Biochemist: The target is a HEPN domain-containing protein from Actinomycetes, possibly just one domain of it: MVAKAASKKLGSARESKADKVTTLTADKAVEQGRRAKAKQFLRVTEDVRELSDEEDVRNAVVTLYVHAGIAAADAICAAAVGKHAKGHSHQDAVTLLASVDKQASSSLNVLLGMKTRAGYGHDPISKSQLARAEKAARALVDKASF

The starting design is a 93-residue minibinder: QLEELISLLEQVADAKVVFEKYKDRGDDNAIQAFVTFMDVISQALDVAEDMVEKLEKELAAGDGGNVGEKKAALKILTDLIATLFALQEYLVQ

Predicted structure:
Amino acid sequence: MVAKAASKKLGSARESKADKVTTLTADKAVEQGRRAKAKQFLRVTEDVRELSDEEDVRNAVVTLYVHAGIAAADAICAAAVGKHAKGHSHQDAVTLLASVDKQASSSLNVLLGMKTRAGYGHDPISKSQLARAEKAARALVDKASF
Amino acid sequence: QLEELISLLEQVADAKVVFEKYKDRGDDNAIQAFVTFMDVISQALDVAEDMVEKLEKELAAGDGGNVGEKKAALKILTDLIATLFALQEYLVQ
Repeated sequence: MVAKAASKKLGSARESKADKVTTLTADKAVEQGRRAKAKQFLRVTEDVRELSDEEDVRNAVVTLYVHAGIAAADAICAAAVGKHAKGHSHQDAVTLLASVDKQASSSLNVLLGMKTRAGYGHDPISKSQLARAEKAARALVDKASF
Repeated sequence: QLEELISLLEQVADAKVVFEKYKDRGDDNAIQAFVTFMDVISQALDVAEDMVEKLEKELAAGDGGNVGEKKAALKILTDLIATLFALQEYLVQ
């Protein structure tokens, strides 16, 4: 590592010269942050389900599962290919995951299909759809924990 | 709804054949066959689940006659949904 040449006035230059080590640490921190976000959404979802009548909260619960799963999928992609946010749509993430982990790809596809229905659709979320969303989100969070 | 479901089930069957043909190749065609099969299964599930929910609401409300026919249709759709779930598990094996 090149010796620190940054003065107080050149903080950005200091960051540039240490970018390699800082970038590796930041990549791990971002990855760990996405895993933590996924687990947080899953935990909140479980709390909401425990405290609520299912019919009153299905759309909200599915929305939370979708967020948990997307965060987990982002972590999986980052771990597998080293870069994730290349401006890819979520559908492109499904295709990328298919080359890395078929189960993760299938789980993400389920959740992305539910995202439109839960947030934008006029039809209510069914019991079967809620169960699929839960299974998909848990599978993704479990995989992201490695 | 029924016509849409039948069309989607034909697409599921076709996509399954393609998926099985390519699944062991490890190339872009295998990826696309997997994504296509996965997508049509999800679409068929969405339509079948909507039909189940409609029938359940009609039975609960006591709307119209044909209770026996509605219950028979509900069983067929429920069995179909279970089959589609099994296909989702199969495609990730």

Where do they meet?

Structural biologist: The binder's second helix runs from target Ala98 and Lys102, past Asn109, to Arg117 and Arg132, with its third helix alongside. Every structure and outcome here is a computational prediction, and none comes from an assay. Each trial swaps residues in the best binder so far, the working design.

Biochemist: Does glutamate 89 to aspartate damage the interface?

Structural biologist: No, binding is predicted to hold. Glu89, on the third helix, only grazes target Lys135, so the shorter aspartate gives up little by having no lasting contact. The working design keeps glutamate.

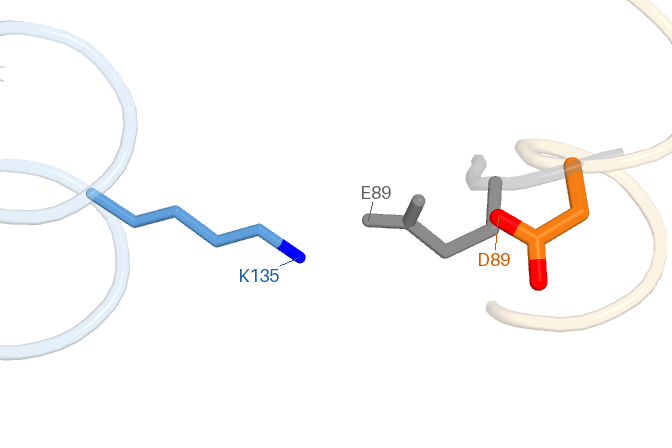
Glutamate 89 to aspartate near target Lys135, with the old side chain gray, the new one orange and target residues blue. Only one of the repeated predictions is pictured each time, with dashes for its possible hydrogen bonds; the text goes by what most predictions agree on, which may be fewer bonds.

Biochemist: Is the glutamine 88 to leucine variant a poorer binder?

Structural biologist: Yes, it is predicted to be poorer. Gln88, also on the third helix, just brushes target Val110. The variant cannot be placed reliably, and that faint contact doesn't explain the loss.

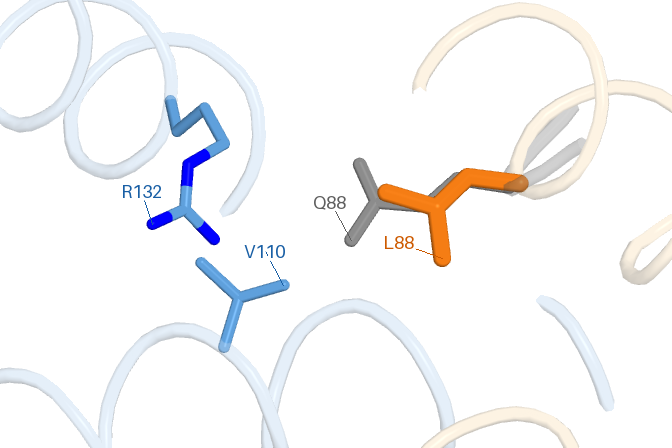
Glutamine 88 to leucine, overlaid on the earlier pose near target Val110 and Arg132.

Biochemist: Tighter or looser after isoleucine 31 to tyrosine?

Structural biologist: Looser, by prediction. Ile31, on the second helix, rests against target Ala98 and Ser99. The variant's placement is uncertain, but a large ring may not fit so close to the target's helix.

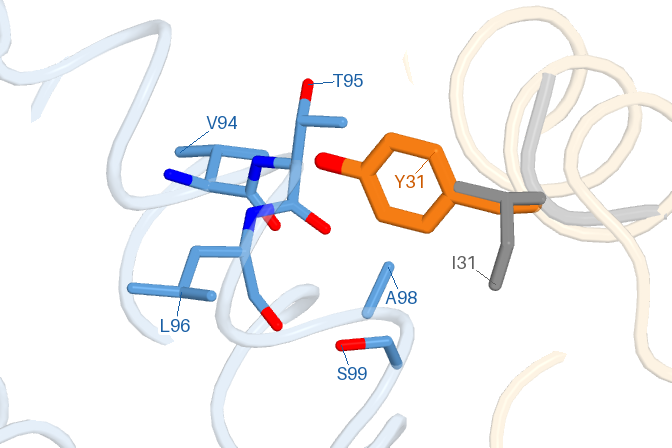
Isoleucine 31 to tyrosine, overlaid on the earlier pose near target Ala98 and Ser99.

Biochemist: Weaker or stronger with valine 92 to arginine?

Structural biologist: Weaker, as modelled. Val92, on the third helix, nestles against target Lys102 and Gln103. No dependable arrangement emerges with arginine, whose length and positive charge may be unwelcome beside that lysine.

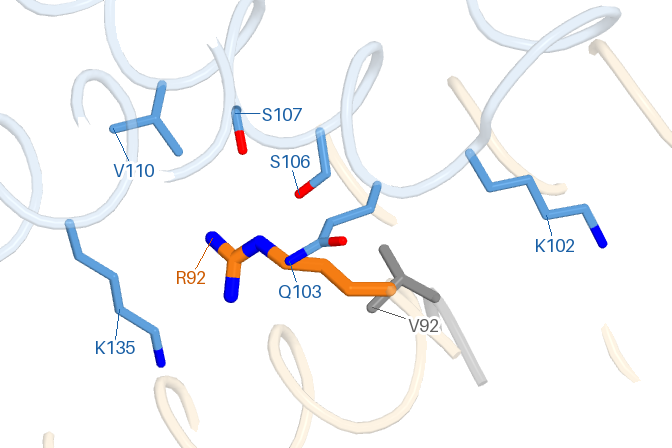
Valine 92 to arginine, overlaid on the earlier pose near target Lys102 and Gln103.

Biochemist: Does glutamate 49 to tyrosine make the binder stickier?

Structural biologist: No, it is predicted to be less sticky. Glu49, on the second helix, lies against target Ser128 and forms a salt bridge with Arg132. Tyrosine's position is unresolved, but a neutral ring cannot replace that charge pairing.

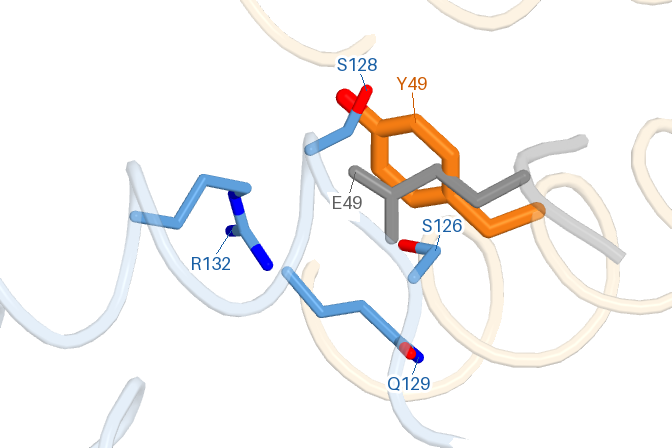
Glutamate 49 to tyrosine, with target Ser128 and Arg132.

Biochemist: Does phenylalanine 34 to aspartate improve binding?

Structural biologist: No, the computed effect is roughly neutral. Phe34, on the second helix, covers target Ala98, Lys102 and Ser105. Aspartate touches only the lysine but forms a salt bridge with it, while binder Asp28 gains contacts with target Ser16 and Lys17. These gains may offset the lost packing. Phe34 stays.

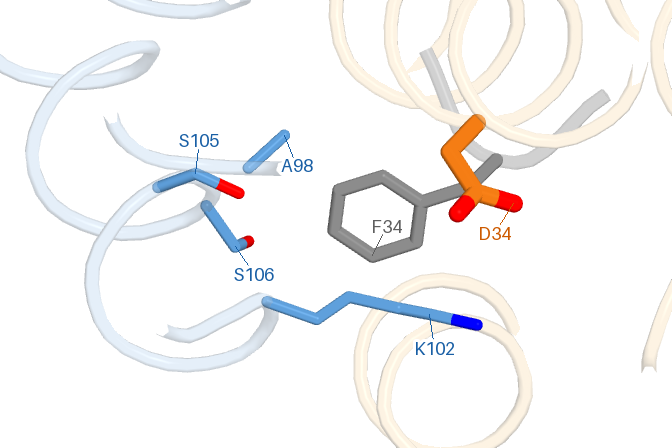
Phenylalanine 34 to aspartate, with target Ala98, Lys102 and Ser105.

Biochemist: Do isoleucine 31 to phenylalanine and phenylalanine 34 to lysine together harm the interface?

Structural biologist: Yes, binding is expected to suffer, and the variant has no trustworthy pose. A ring might crowd target Ala98 and Ser99, or the new lysine might repel target Lys102. Neither swap can be singled out.

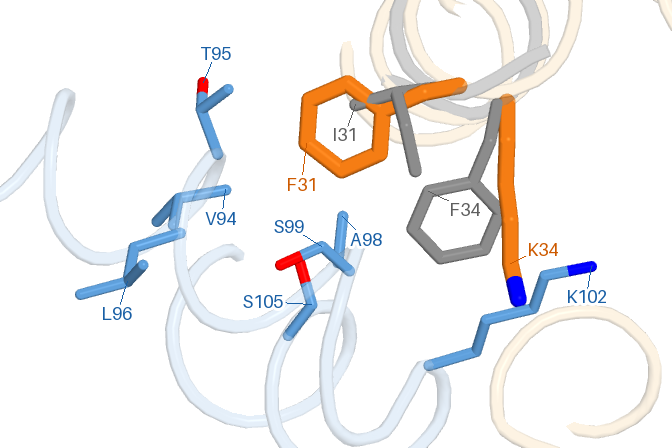
Isoleucine 31 to phenylalanine and phenylalanine 34 to lysine, overlaid on the earlier pose near target Ala98, Ser99 and Lys102.

Biochemist: Does methionine 38 to isoleucine, with leucine 91 to alanine, give a poorer binder?

Structural biologist: No, a far better one by prediction, and both swaps enter the working design. On the second helix, Met38 touches target Ser105, Ser106 and Asn109, and isoleucine keeps the latter two. On the third, residue 91 only skims target Lys102 before and after. Elsewhere, binder Val35 gains packing against target Val94, and binder Glu49 against target Gln129. More compact side chains may let the helices settle better, but the credit belongs to the pair.

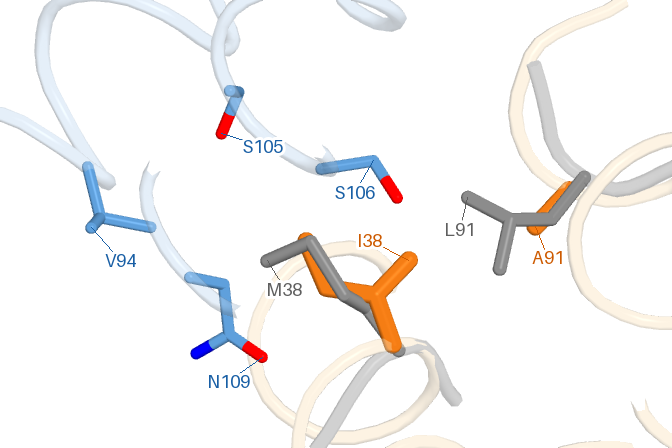
Methionine 38 to isoleucine and leucine 91 to alanine, with target Val94, Ser106 and Asn109.

Biochemist: Is binding tighter or looser with glutamate 53 to arginine?

Structural biologist: The prediction is looser. Glu53, on the second helix, pairs with target Arg58, touches Ser126 and hydrogen-bonds to the backbone of Lys127. Arginine instead lies against target Pro124 and near Arg117, probably trading attraction for repulsion. Binder Asp46 and Asp50 also lose hydrogen bonds to target Gln129, although binder Glu49 gains one to target Ser128.

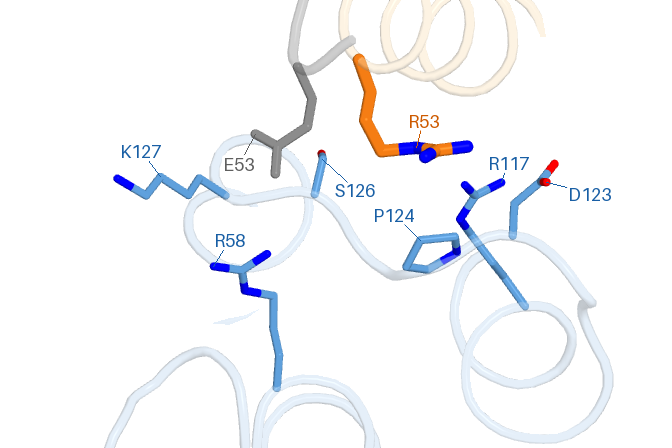
Glutamate 53 to arginine, with target Arg58, Arg117 and Pro124.

Biochemist: And isoleucine 38 to threonine, weaker or stronger?

Structural biologist: Predicted to be weaker. Ile38 fits against target Ser106 and Asn109, whereas threonine hardly reaches the asparagine, and binder Ser42 loses its hydrogen bond there. Isoleucine's nonpolar bulk may support that neighboring bond.

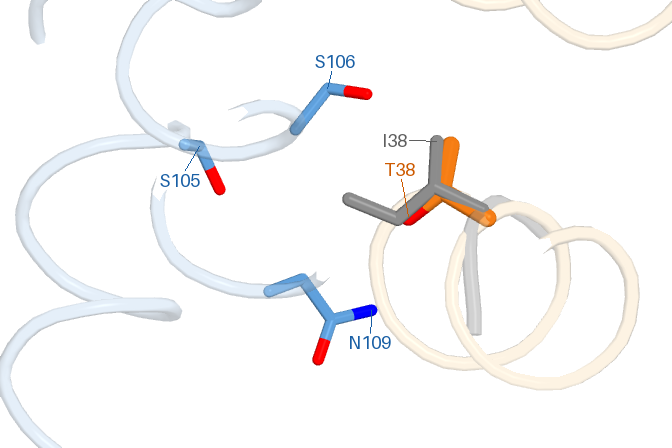
Isoleucine 38 to threonine, with target Ser106 and Asn109.

Biochemist: Is the binder stickier with alanine 91 to glutamate?

Structural biologist: No, far less sticky, as modelled. Ala91 has only a glancing contact with target Lys102, and the variant finds no convincing pose, so the contacts don't explain the drop. A larger, charged group may be hard to accommodate here.

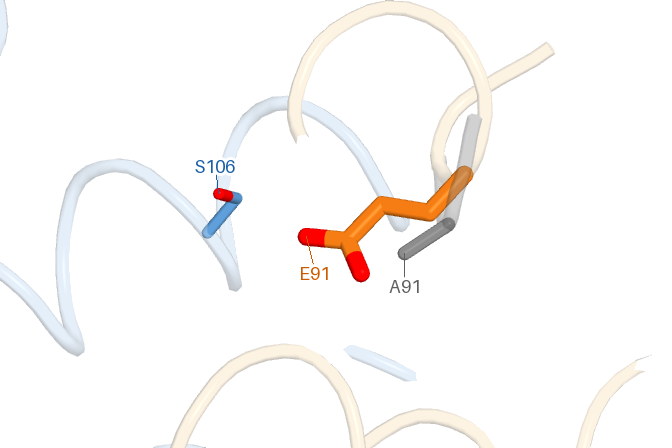
Alanine 91 to glutamate, with target Ser106.

Biochemist: Does aspartate 46 to glutamine, plus valine 92 to tyrosine, improve binding?

Structural biologist: No, predicted binding is far worse. Asp46, on the second helix, forms a salt bridge with target Arg132, and its backbone hydrogen-bonds to target Gln129. Binder Val92 meets target Lys102 and Gln103. Both replacements are larger and could disturb the fit, but their positions are uncertain and their effects inseparable.

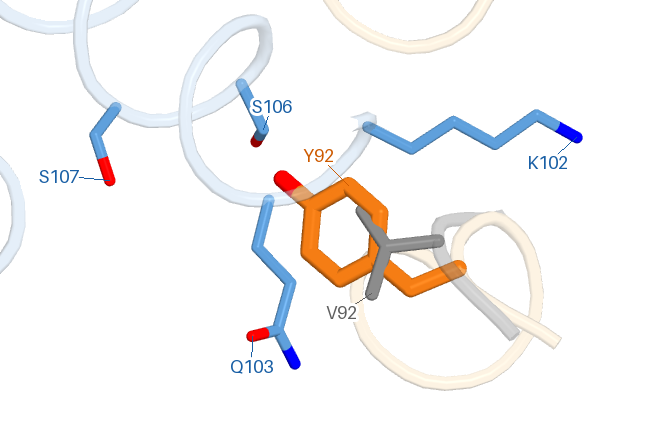
Valine 92 to tyrosine, overlaid on the earlier pose near target Lys102 and Gln103.

Biochemist: Does aspartate 46 to glutamate damage the interface?

Structural biologist: Yes, computed binding suffers. Aspartate's bonds give way to faint contacts with target Arg117, Gln129 and Arg132. Target Asn109 loses a hydrogen bond with binder Asp39 and gains one with the backbone of binder Ile38, while binder Val35 picks up target Thr95. The charge is unchanged, so the extra length is the likely problem.

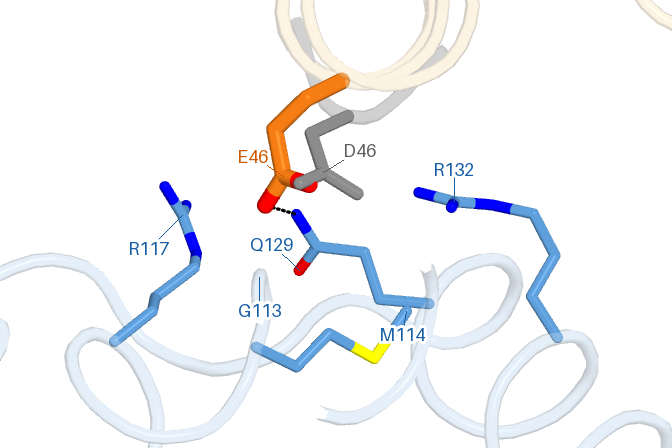
Aspartate 46 to glutamate, with target Arg117, Gln129 and Arg132.

Biochemist: Is the glutamate 49 to glutamine variant poorer than the working design?

Structural biologist: Yes, far poorer in the prediction. Glu49 contacts target Ser128, Gln129 and Arg132, but glutamine keeps only the serine and has no salt bridge. Binder Ile38, Asp39 and Ser42 also lose their contacts with target Asn109. Since glutamine is nearly the same size, this points to the charge.

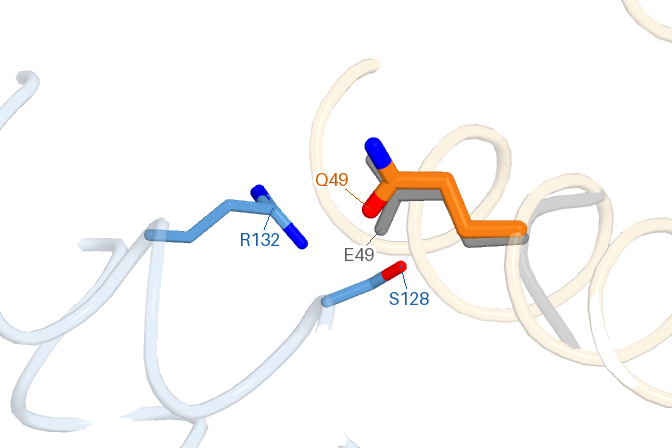
Glutamate 49 to glutamine near target Ser128 and Arg132, with the old binder overlaid on the new pose.

Biochemist: Tighter or looser after glutamate 49 to valine?

Structural biologist: Far looser, as computed. Valine cannot be located with confidence, but like tyrosine and glutamine it offers target Arg132 no negative charge, which could account for all three losses.

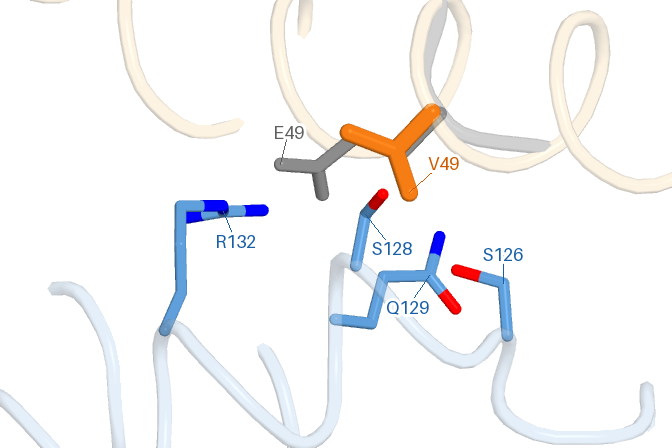
Glutamate 49 to valine, overlaid on the earlier pose near target Ser128, Gln129 and Arg132.

Biochemist: Weaker or stronger with leucine 45 to histidine?

Structural biologist: Far weaker, by prediction. Leu45, on the second helix, leans on target Arg132, while histidine makes no persistent contact. The binder shifts, and its Asp39, Ser42 and Asp46 lose hydrogen bonds to the target. Leucine's nonpolar surface may suit the arginine's hydrocarbon stem better than a polar ring does.

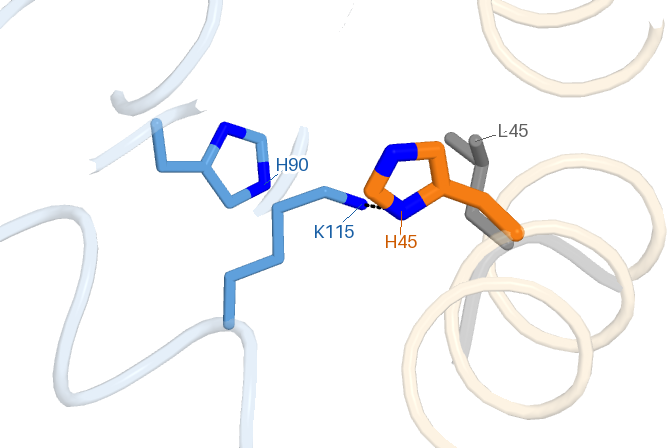
Leucine 45 to histidine, with target His90 and Lys115 and the old binder overlaid on the new pose.

Biochemist: Do valine 35 to phenylalanine and aspartate 46 to tyrosine make it stickier?

Structural biologist: No, it is expected to be far less sticky. Val35, on the second helix, touches target Val94, and binder Asp46 engages target Gln129 and Arg132. Either new ring might crowd its site, but the pose is unreliable and neither swap is isolated.

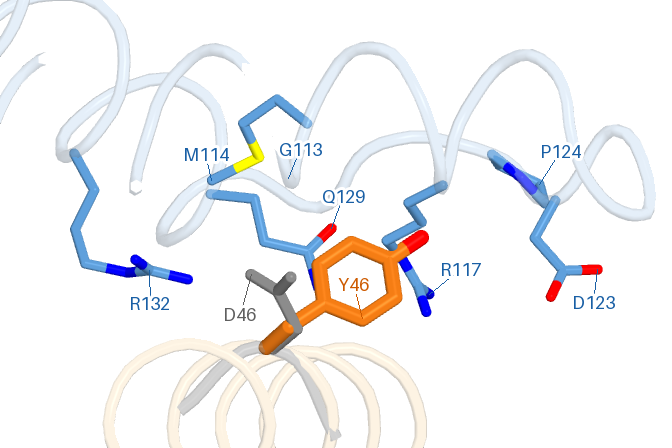
Aspartate 46 to tyrosine, overlaid on the earlier pose near target Arg117, Gln129 and Arg132.

Biochemist: Does aspartate 46 to asparagine improve binding?

Structural biologist: Yes, predicted binding improves, and Asn46 joins the working design. Its backbone still bonds to target Gln129, and a hydrogen bond replaces the salt bridge to Arg132. Binder Glu49 also gains a hydrogen bond to target Ser128. Asparagine preserves aspartate's reach and may ease repulsion with the binder's own Glu49 and Asp50.

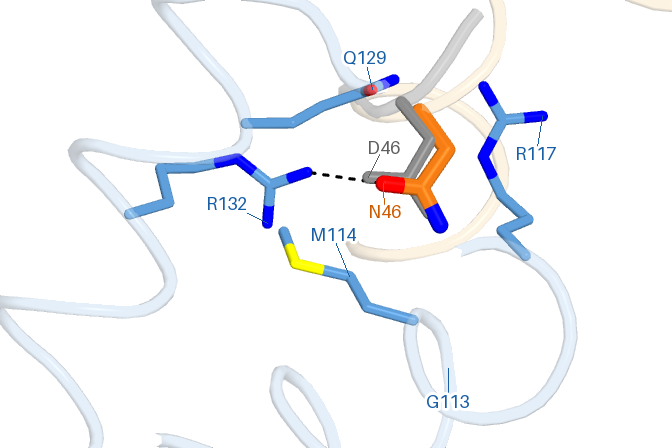
Aspartate 46 to asparagine, with target Gln129 and Arg132.

Biochemist: Does aspartate 39 to serine, with asparagine 46 to leucine, hurt the interface?

Structural biologist: No, modelled binding holds. Asp39, on the second helix, hydrogen-bonds to target Asn109, which serine scarcely reaches. Binder Leu46 gives up the bond to target Arg132 but keeps the backbone bond and lies against target Met114, Arg117 and Gln129. That packing may compensate for the lost bonds. Neither swap is carried forward.

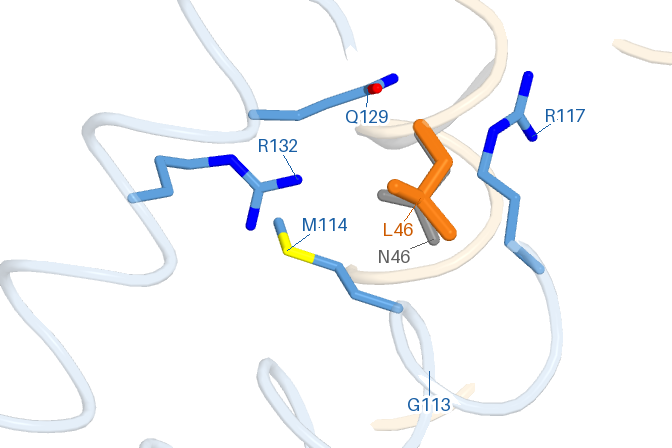
Asparagine 46 to leucine, with target Met114, Arg117, Gln129 and Arg132.

Biochemist: Which design comes out best overall?

Structural biologist: The one combining methionine 38 to isoleucine, leucine 91 to alanine and aspartate 46 to asparagine. It is predicted to bind far better than the start, with a confidently modelled interface: QLEELISLLEQVADAKVVFEKYKDRGDDNAIQAFVTFIDVISQALNVAEDMVEKLEKELAAGDGGNVGEKKAALKILTDLIATLFALQEYAVQ

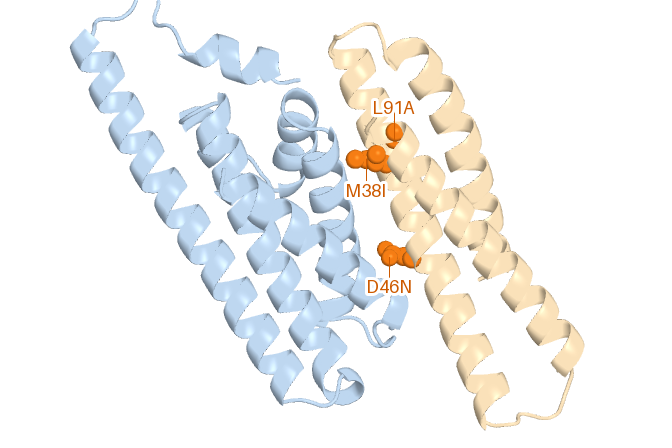
The whole final complex, with the target pale blue, the binder pale orange and side chains that differ from the start as orange spheres.

Biochemist: So what does this target want from a binder?

Structural biologist: The predictions favor acidic side chains facing its basic ones, above all binder Glu49 against target Arg132. Binder Asp50, Glu53 and Glu56 likewise pair with target Arg117, Arg58 and Lys127, respectively. Target Arg132 also takes nonpolar packing from binder Leu45 and Phe85. At binder position 46, modest length seems to matter more than charge, with asparagine preferred to aspartate and leucine tolerated alongside Ser39.

Around target Asn109, the predictions favor packing from binder Ile38 and hydrogen bonds from Asp39 and Ser42. Beyond that, they favor the binder's compact nonpolar Ile31, Val35, Ala91 and Val92, while position 34 accepts phenylalanine or aspartate. They argue against removing the charge at 49, arginine at 53 or 92, rings at 31, glutamate at 46 or 91, histidine at 45, threonine at 38 and leucine at 88.